Q: The target is a CoA-binding domain-containing protein from Pseudomonadota: MRTITQILRDSKIIAIVGMSNKEDRASNEVGAYLQHNGYRILPVNPSYAGQTIHGETVYASLQEAADAIAGSGQRIDIVDCFRKSEDIGPIARDAIAVRASCLWMQLDIENQAAADLARAAGLDVVMNHCIKIEHRSLEG

The starting design is a 67-residue minibinder: NNLSEEERKRIMRVPIRQLAEKLAEIALREFKEKHAGEDLGGVTDSFILRYFISDIEHALIKELLGE

This is the structural model for those sequences.
Amino acid sequence: MRTITQILRDSKIIAIVGMSNKEDRASNEVGAYLQHNGYRILPVNPSYAGQTIHGETVYASLQEAADAIAGSGQRIDIVDCFRKSEDIGPIARDAIAVRASCLWMQLDIENQAAADLARAAGLDVVMNHCIKIEHRSLEG
Amino acid sequence: NNLSEEERKRIMRVPIRQLAEKLAEIALREFKEKHAGEDLGGVTDSFILRYFISDIEHALIKELLGE
Repeated sequence: MRTITQILRDSKIIAIVGMSNKEDRASNEVGAYLQHNGYRILPVNPSYAGQTIHGETVYASLQEAADAIAGSGQRIDIVDCFRKSEDIGPIARDAIAVRASCLWMQLDIENQAAADLARAAGLDVVMNHCIKIEHRSLEG
Repeated sequence: NNLSEEERKRIMRVPIRQLAEKLAEIALREFKEKHAGEDLGGVTDSFILRYFISDIEHALIKELLGE
């Protein structure tokens, strides 16, 4: 399993599951932060599918986001989850299905069963960490 | 005492963190009042508080310590 530092330095494409279109929500602010720091974000939220957030199309599902970039030979590196701990199971299965490299659960989000499933499939797993906070630690 | 600049910055991080925690509690209370009854996307109050603490602390360190 890679360290958080390695994951962040190796990654280019981050799907943000549960991203809000409201600018004062953490998921929206984290998306903006990541984009400003050179990551491509893929917002995933069925409630906002078809809208645009930070200049990116919002996808109804992780599979649709993966399909949208597959034609250019790209795949999702990190699945960044802004969902309740009990709702992570299906997201972990979707992350495995699209062959993502990392399942990332934001602050106060932990699901050990989902983590075990993703790790057994070869994904790195991060729980209970904010990707923005961790990325700022890299920049010093 | 004749502390180094790095030692002085290290000492200052404690009261900065404590201030950030107090400001984050205020910010969370105001955020919840503004958005009463709204779905916040499945995140907990604890998530929001921890996020606010980190964001405020970062801003204070940058502004006050030049980092």

Where do they meet?

A: Every structure and effect here is a computed prediction, unconfirmed by experiment. On the binder's second helix, F47 nestles among target A26, F82, Q106, L107 and I109, while binder Y51 hydrogen-bonds to target E29 and K132. Farther along, that helix meets target I133 and R136. The first helix and connecting loop face the target's charged K22, D24 and R25.

Q: The first step combines H35→D, T44→R and S46→R. Does it bind worse than the start?

A: Yes, far worse by prediction, with no reliable placement on the target. Binder H35 hydrogen-bonds to target D24 and R25 before the change, and binder T44 to target D108, which S46 grazes. Aspartate might repel D24 and the arginines might crowd the site, but their effects can't be separated.

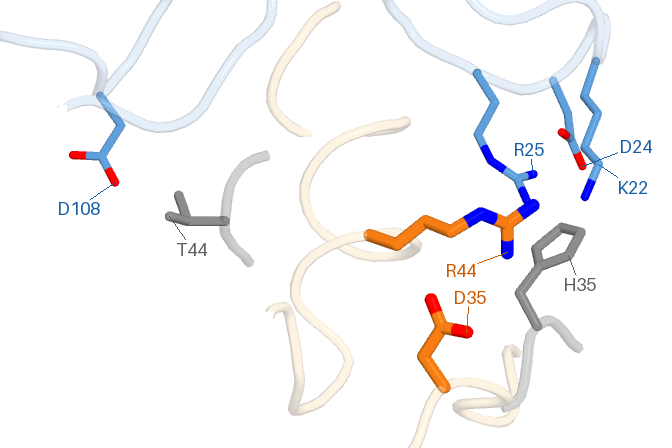
H35→D and T44→R overlaid on the earlier pose, with old side chains gray, new ones orange and target K22, D24, R25 and D108 blue. Only one of the repeated predictions is pictured each time, with dashes for its possible hydrogen bonds; the discussion ignores those that don't recur across predictions.

Q: Does H35→N with R50→V and D55→I gain or lose affinity?

A: It is predicted to lose a great deal, and its position becomes uncertain. In the parent sequence, meaning the best design so far, R50 touches target L107 and hydrogen-bonds to N128, while binder D55 forms salt bridges with target K132 and R136. Valine and isoleucine can't supply those polar bonds, though H35→N may also contribute.

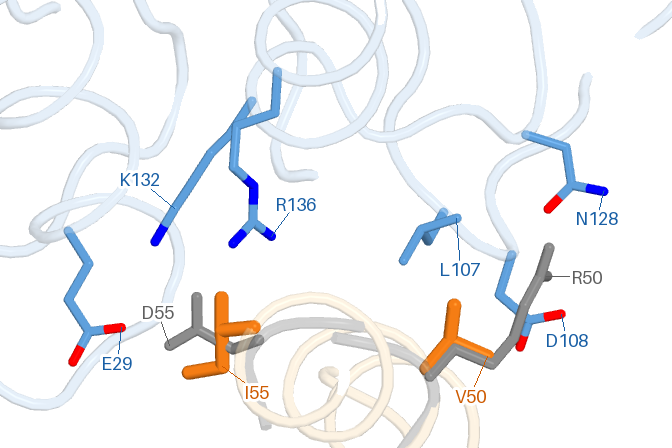
R50→V and D55→I overlaid on the earlier pose, near target L107, N128, K132 and R136.

Q: Which way does S54→G shift affinity?

A: Downward, in the prediction. This second-helix serine rests against target I133 and hydrogen-bonds to R136. Glycine hardly reaches either, and may also loosen the helix.

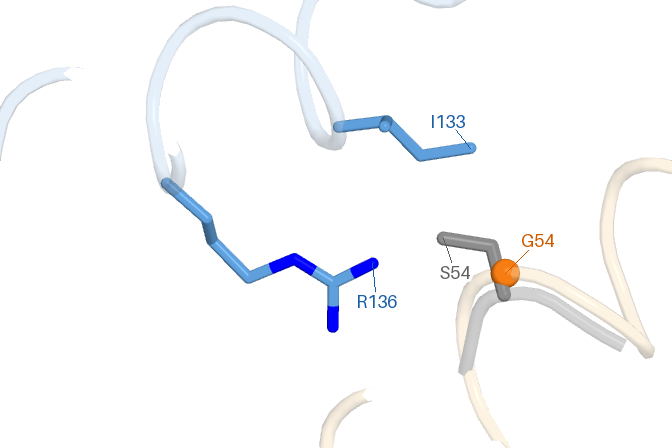
S54→G beside target I133 and R136.

Q: Should G41→E be avoided?

A: No, it boosts predicted binding and joins the parent sequence. The loop glycine only brushes target F82 and R83. Glutamate hydrogen-bonds to target S20 and Y48 and pairs with K22, apparently outweighing a lost hydrogen bond between binder H35 and target R25.

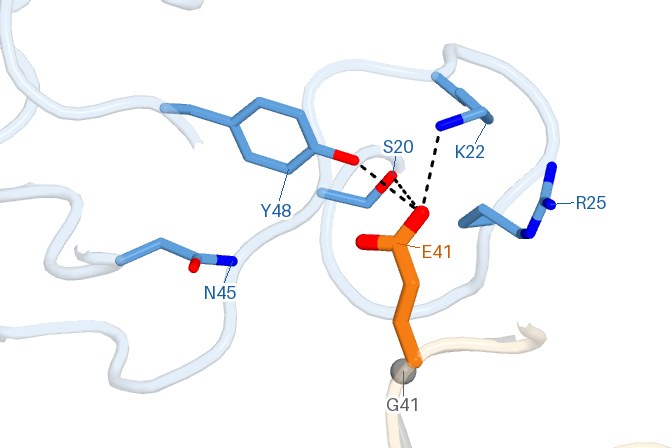
G41→E with target S20, K22 and Y48.

Q: Is binding stronger or weaker with F47→M, F52→M and E67→Q?

A: Weaker, as modelled. Binder M47 touches target D108 and I109 but gives up the ring's contacts with A26, F82, Q106 and L107. Binder positions 52 and 67 make no lasting contact before or after, so suspicion falls on 47, though this step doesn't isolate it.

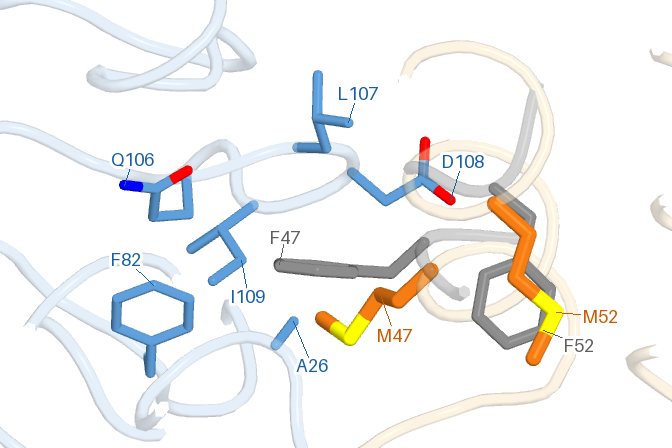
F47→M and F52→M, with target F82, L107, D108 and I109.

Q: Tell me what F47→I does to affinity.

A: It sharply lowers predicted affinity, leaving no dependable binding pose. Isoleucine is hydrophobic too, but its shorter, branched shape probably can't fill the space between target A26, F82 and L107 as a flat ring does.

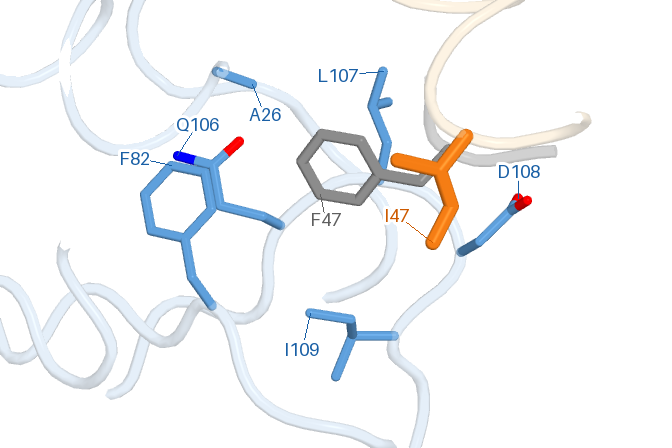
F47→I among target A26, F82, Q106, L107 and I109.

Q: Is F47→M alone worse than the parent sequence?

A: Yes, predicted binding is far worse. Of the ring's packing partners, only target I109 remains, and new polar bonds nearby evidently don't compensate. The contacts don't explain why the earlier triple mutation suffers less.

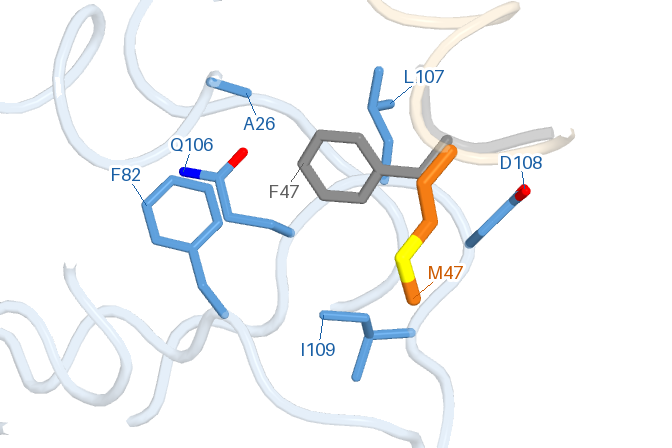
F47→M among target A26, F82, L107 and I109.

Q: Does R50→K gain or lose affinity?

A: It is expected to lose affinity. Lysine forms a salt bridge with target D108 but drops arginine's contacts with L107 and N128, and binder F47 slips off target I109. Arginine's reach and broad tip seem to matter beyond its charge.

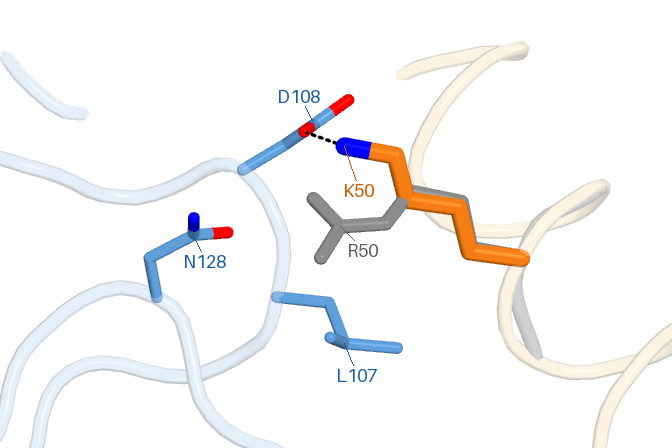
R50→K near target L107, D108 and N128.

Q: In which direction does D55→E move affinity?

A: Upward, by prediction, so E55 is carried forward. Both acids pair with target K132 and R136 while sitting near the like-charged E29. Elsewhere, binder R50 gains a salt bridge to target D108, and binder Y51 loses its packing against target K132. The longer side chain may place its charge better, but the contacts don't settle that.

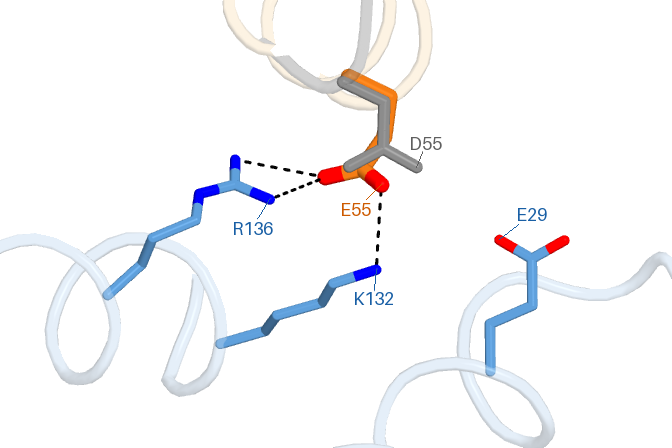
D55→E with target E29, K132 and R136.

Q: Should the combination of F31→V, E41→Q and E55→K be avoided?

A: Yes, predicted binding drops steeply, and no convincing complex emerges. The binder loses a first-helix ring lying against target D24 and R25, and the charge that pairs with target K22. It also puts a positive charge where target K132 and R136 would likely repel it. Any of these could contribute.

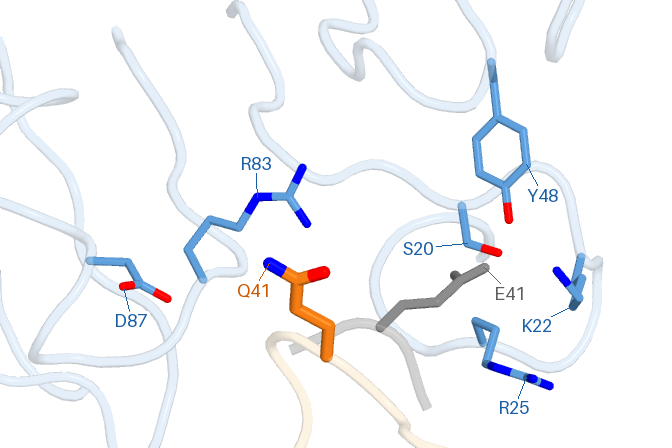
E41→Q overlaid on the earlier pose, near target S20, K22 and Y48.

Q: Stronger or weaker with K34→Q, F47→K and R50→K?

A: Much weaker in the prediction, with no trustworthy pose. Binder position 34 loses the charge that pairs with target D24, and a charged lysine replaces F47 in a largely nonpolar patch. That plausibly adds to the cost seen with R50→K alone.

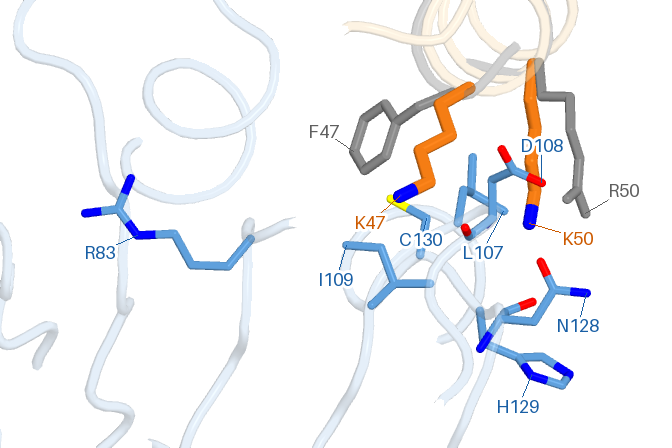
F47→K and R50→K overlaid on the earlier pose, near target L107, D108, I109 and N128.

Q: What do E41→G, V43→E and T44→S together do to affinity?

A: They raise predicted affinity, and all three enter the parent sequence. Binder position 41 gives up its bonds to target S20, K22 and Y48. But where V43 has no steady partner, E43 forms a salt bridge with target R25 and a hydrogen bond to the A26 backbone. The binder's loop backbone also gains hydrogen bonds, from L40 to target R25 and from G42 to target F82. Binder S44 keeps threonine's bond to target D108. This step alone can't divide the credit.

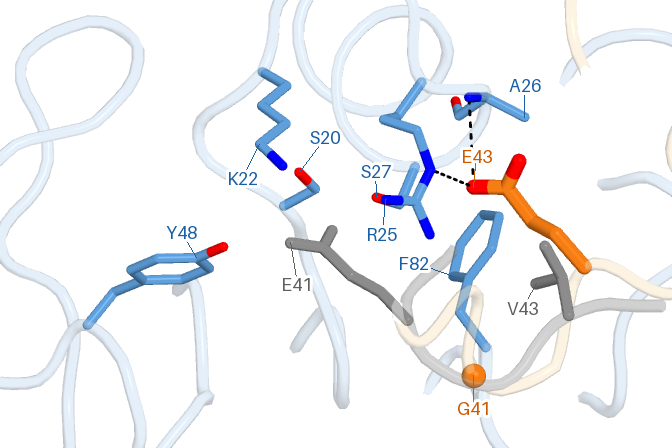
E41→G and V43→E with target K22, R25, A26 and F82.

Q: Is E43→Y worse at binding than this parent sequence?

A: Yes, far worse as computed. Tyrosine lies against target R25, A26 and F82 and hydrogen-bonds to S27, but the R25 salt bridge disappears, as do the backbone bonds from binder L40 and G42. Its bulk may push the loop out of place.

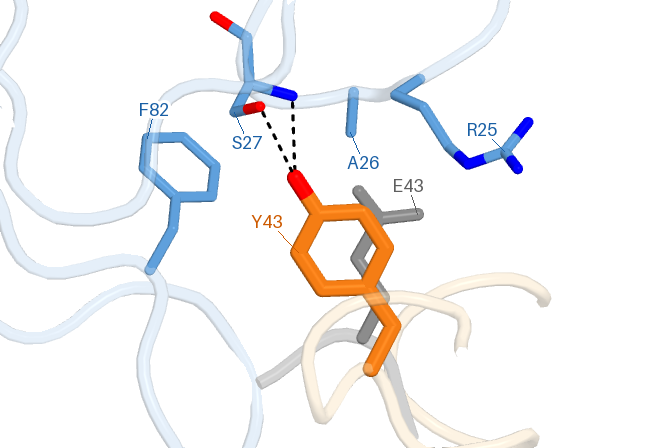
E43→Y with target R25, A26, S27 and F82.

Q: Does going back with E43→V gain or lose affinity?

A: It loses predicted affinity. Valine touches target F82, but the same salt bridge and loop bonds vanish, along with binder K34's pairing with target D24. This isolates a benefit from E43, which may anchor the loop.

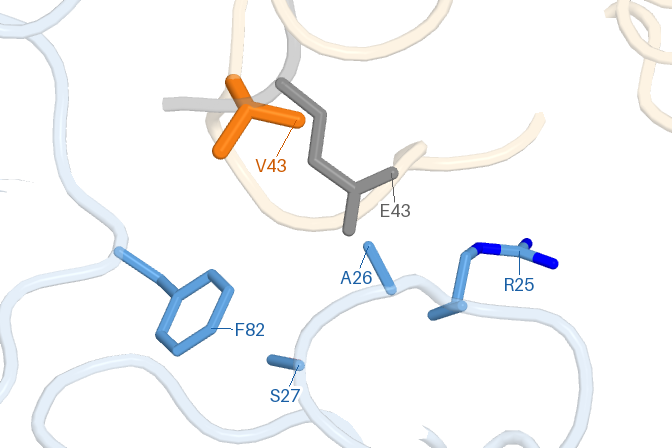
E43→V with target R25, A26, S27 and F82.

Q: Which word fits L40→D, F47→M and E67→Q, stronger or weaker?

A: Weaker, according to the prediction. Binder D40 keeps the backbone bond to target R25 but loses leucine's packing there. Binder M47 touches target F82 and L107, covering less of the patch than the ring, while Q67 makes no lasting contact. Binder E43 also loses its salt bridge, so the blame may be shared.

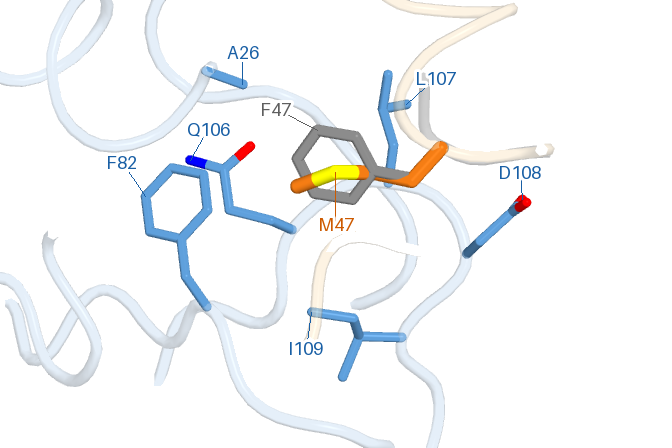
F47→M near target F82, L107 and D108.

Q: Should F31→N with S54→Y and H58→E be avoided?

A: Yes, expected binding falls sharply. Binder N31 loses the ring's contact with target D24 and R25. Binder Y54 still touches target I133 and R136 but lacks serine's hydrogen bond. Binder E58, despite its opposite charge, scarcely reaches target R136, which histidine lies against. No one mutation can be singled out.

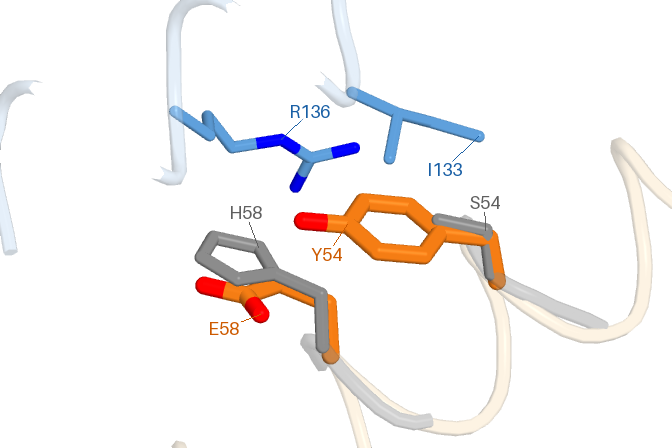
S54→Y and H58→E beside target I133 and R136.

Q: Which design comes out best overall?

A: The one carrying V43→E, T44→S and D55→E, with position 41 back to glycine. It is predicted to bind far better than the start: NNLSEEERKRIMRVPIRQLAEKLAEIALREFKEKHAGEDLGGESDSFILRYFISEIEHALIKELLGE

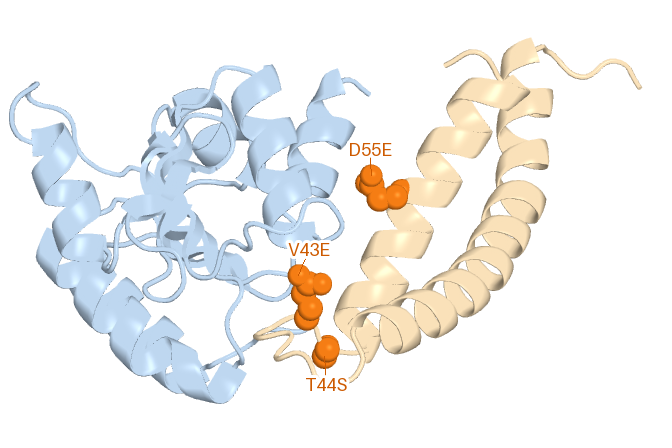
The whole final complex, with the target pale blue, the binder pale orange and the side chains from V43→E, T44→S and D55→E as orange spheres.

Q: What does this target want from a binder?

A: The predictions favor phenylalanine at binder position 47, against target A26, F82, Q106, L107 and I109, with acids on either side: E43 for target R25, and E55 for target K132 and R136. They prefer arginine to lysine at binder position 50, and serine, with its hydrogen bond, to glycine at 54. Glutamate at 41 helps the original loop but is untested alongside E43. Binder Y51 is central but never varied, and F31, K34, H35, L40 and H58 change only in groups, so their individual worth is uncertain.

The predictions argue against isoleucine or methionine at 47, tyrosine or valine at 43, and stripping several interface side chains at once. Matching charge or hydrophobicity alone seems insufficient here, because a side chain also needs the reach and shape to meet its partners.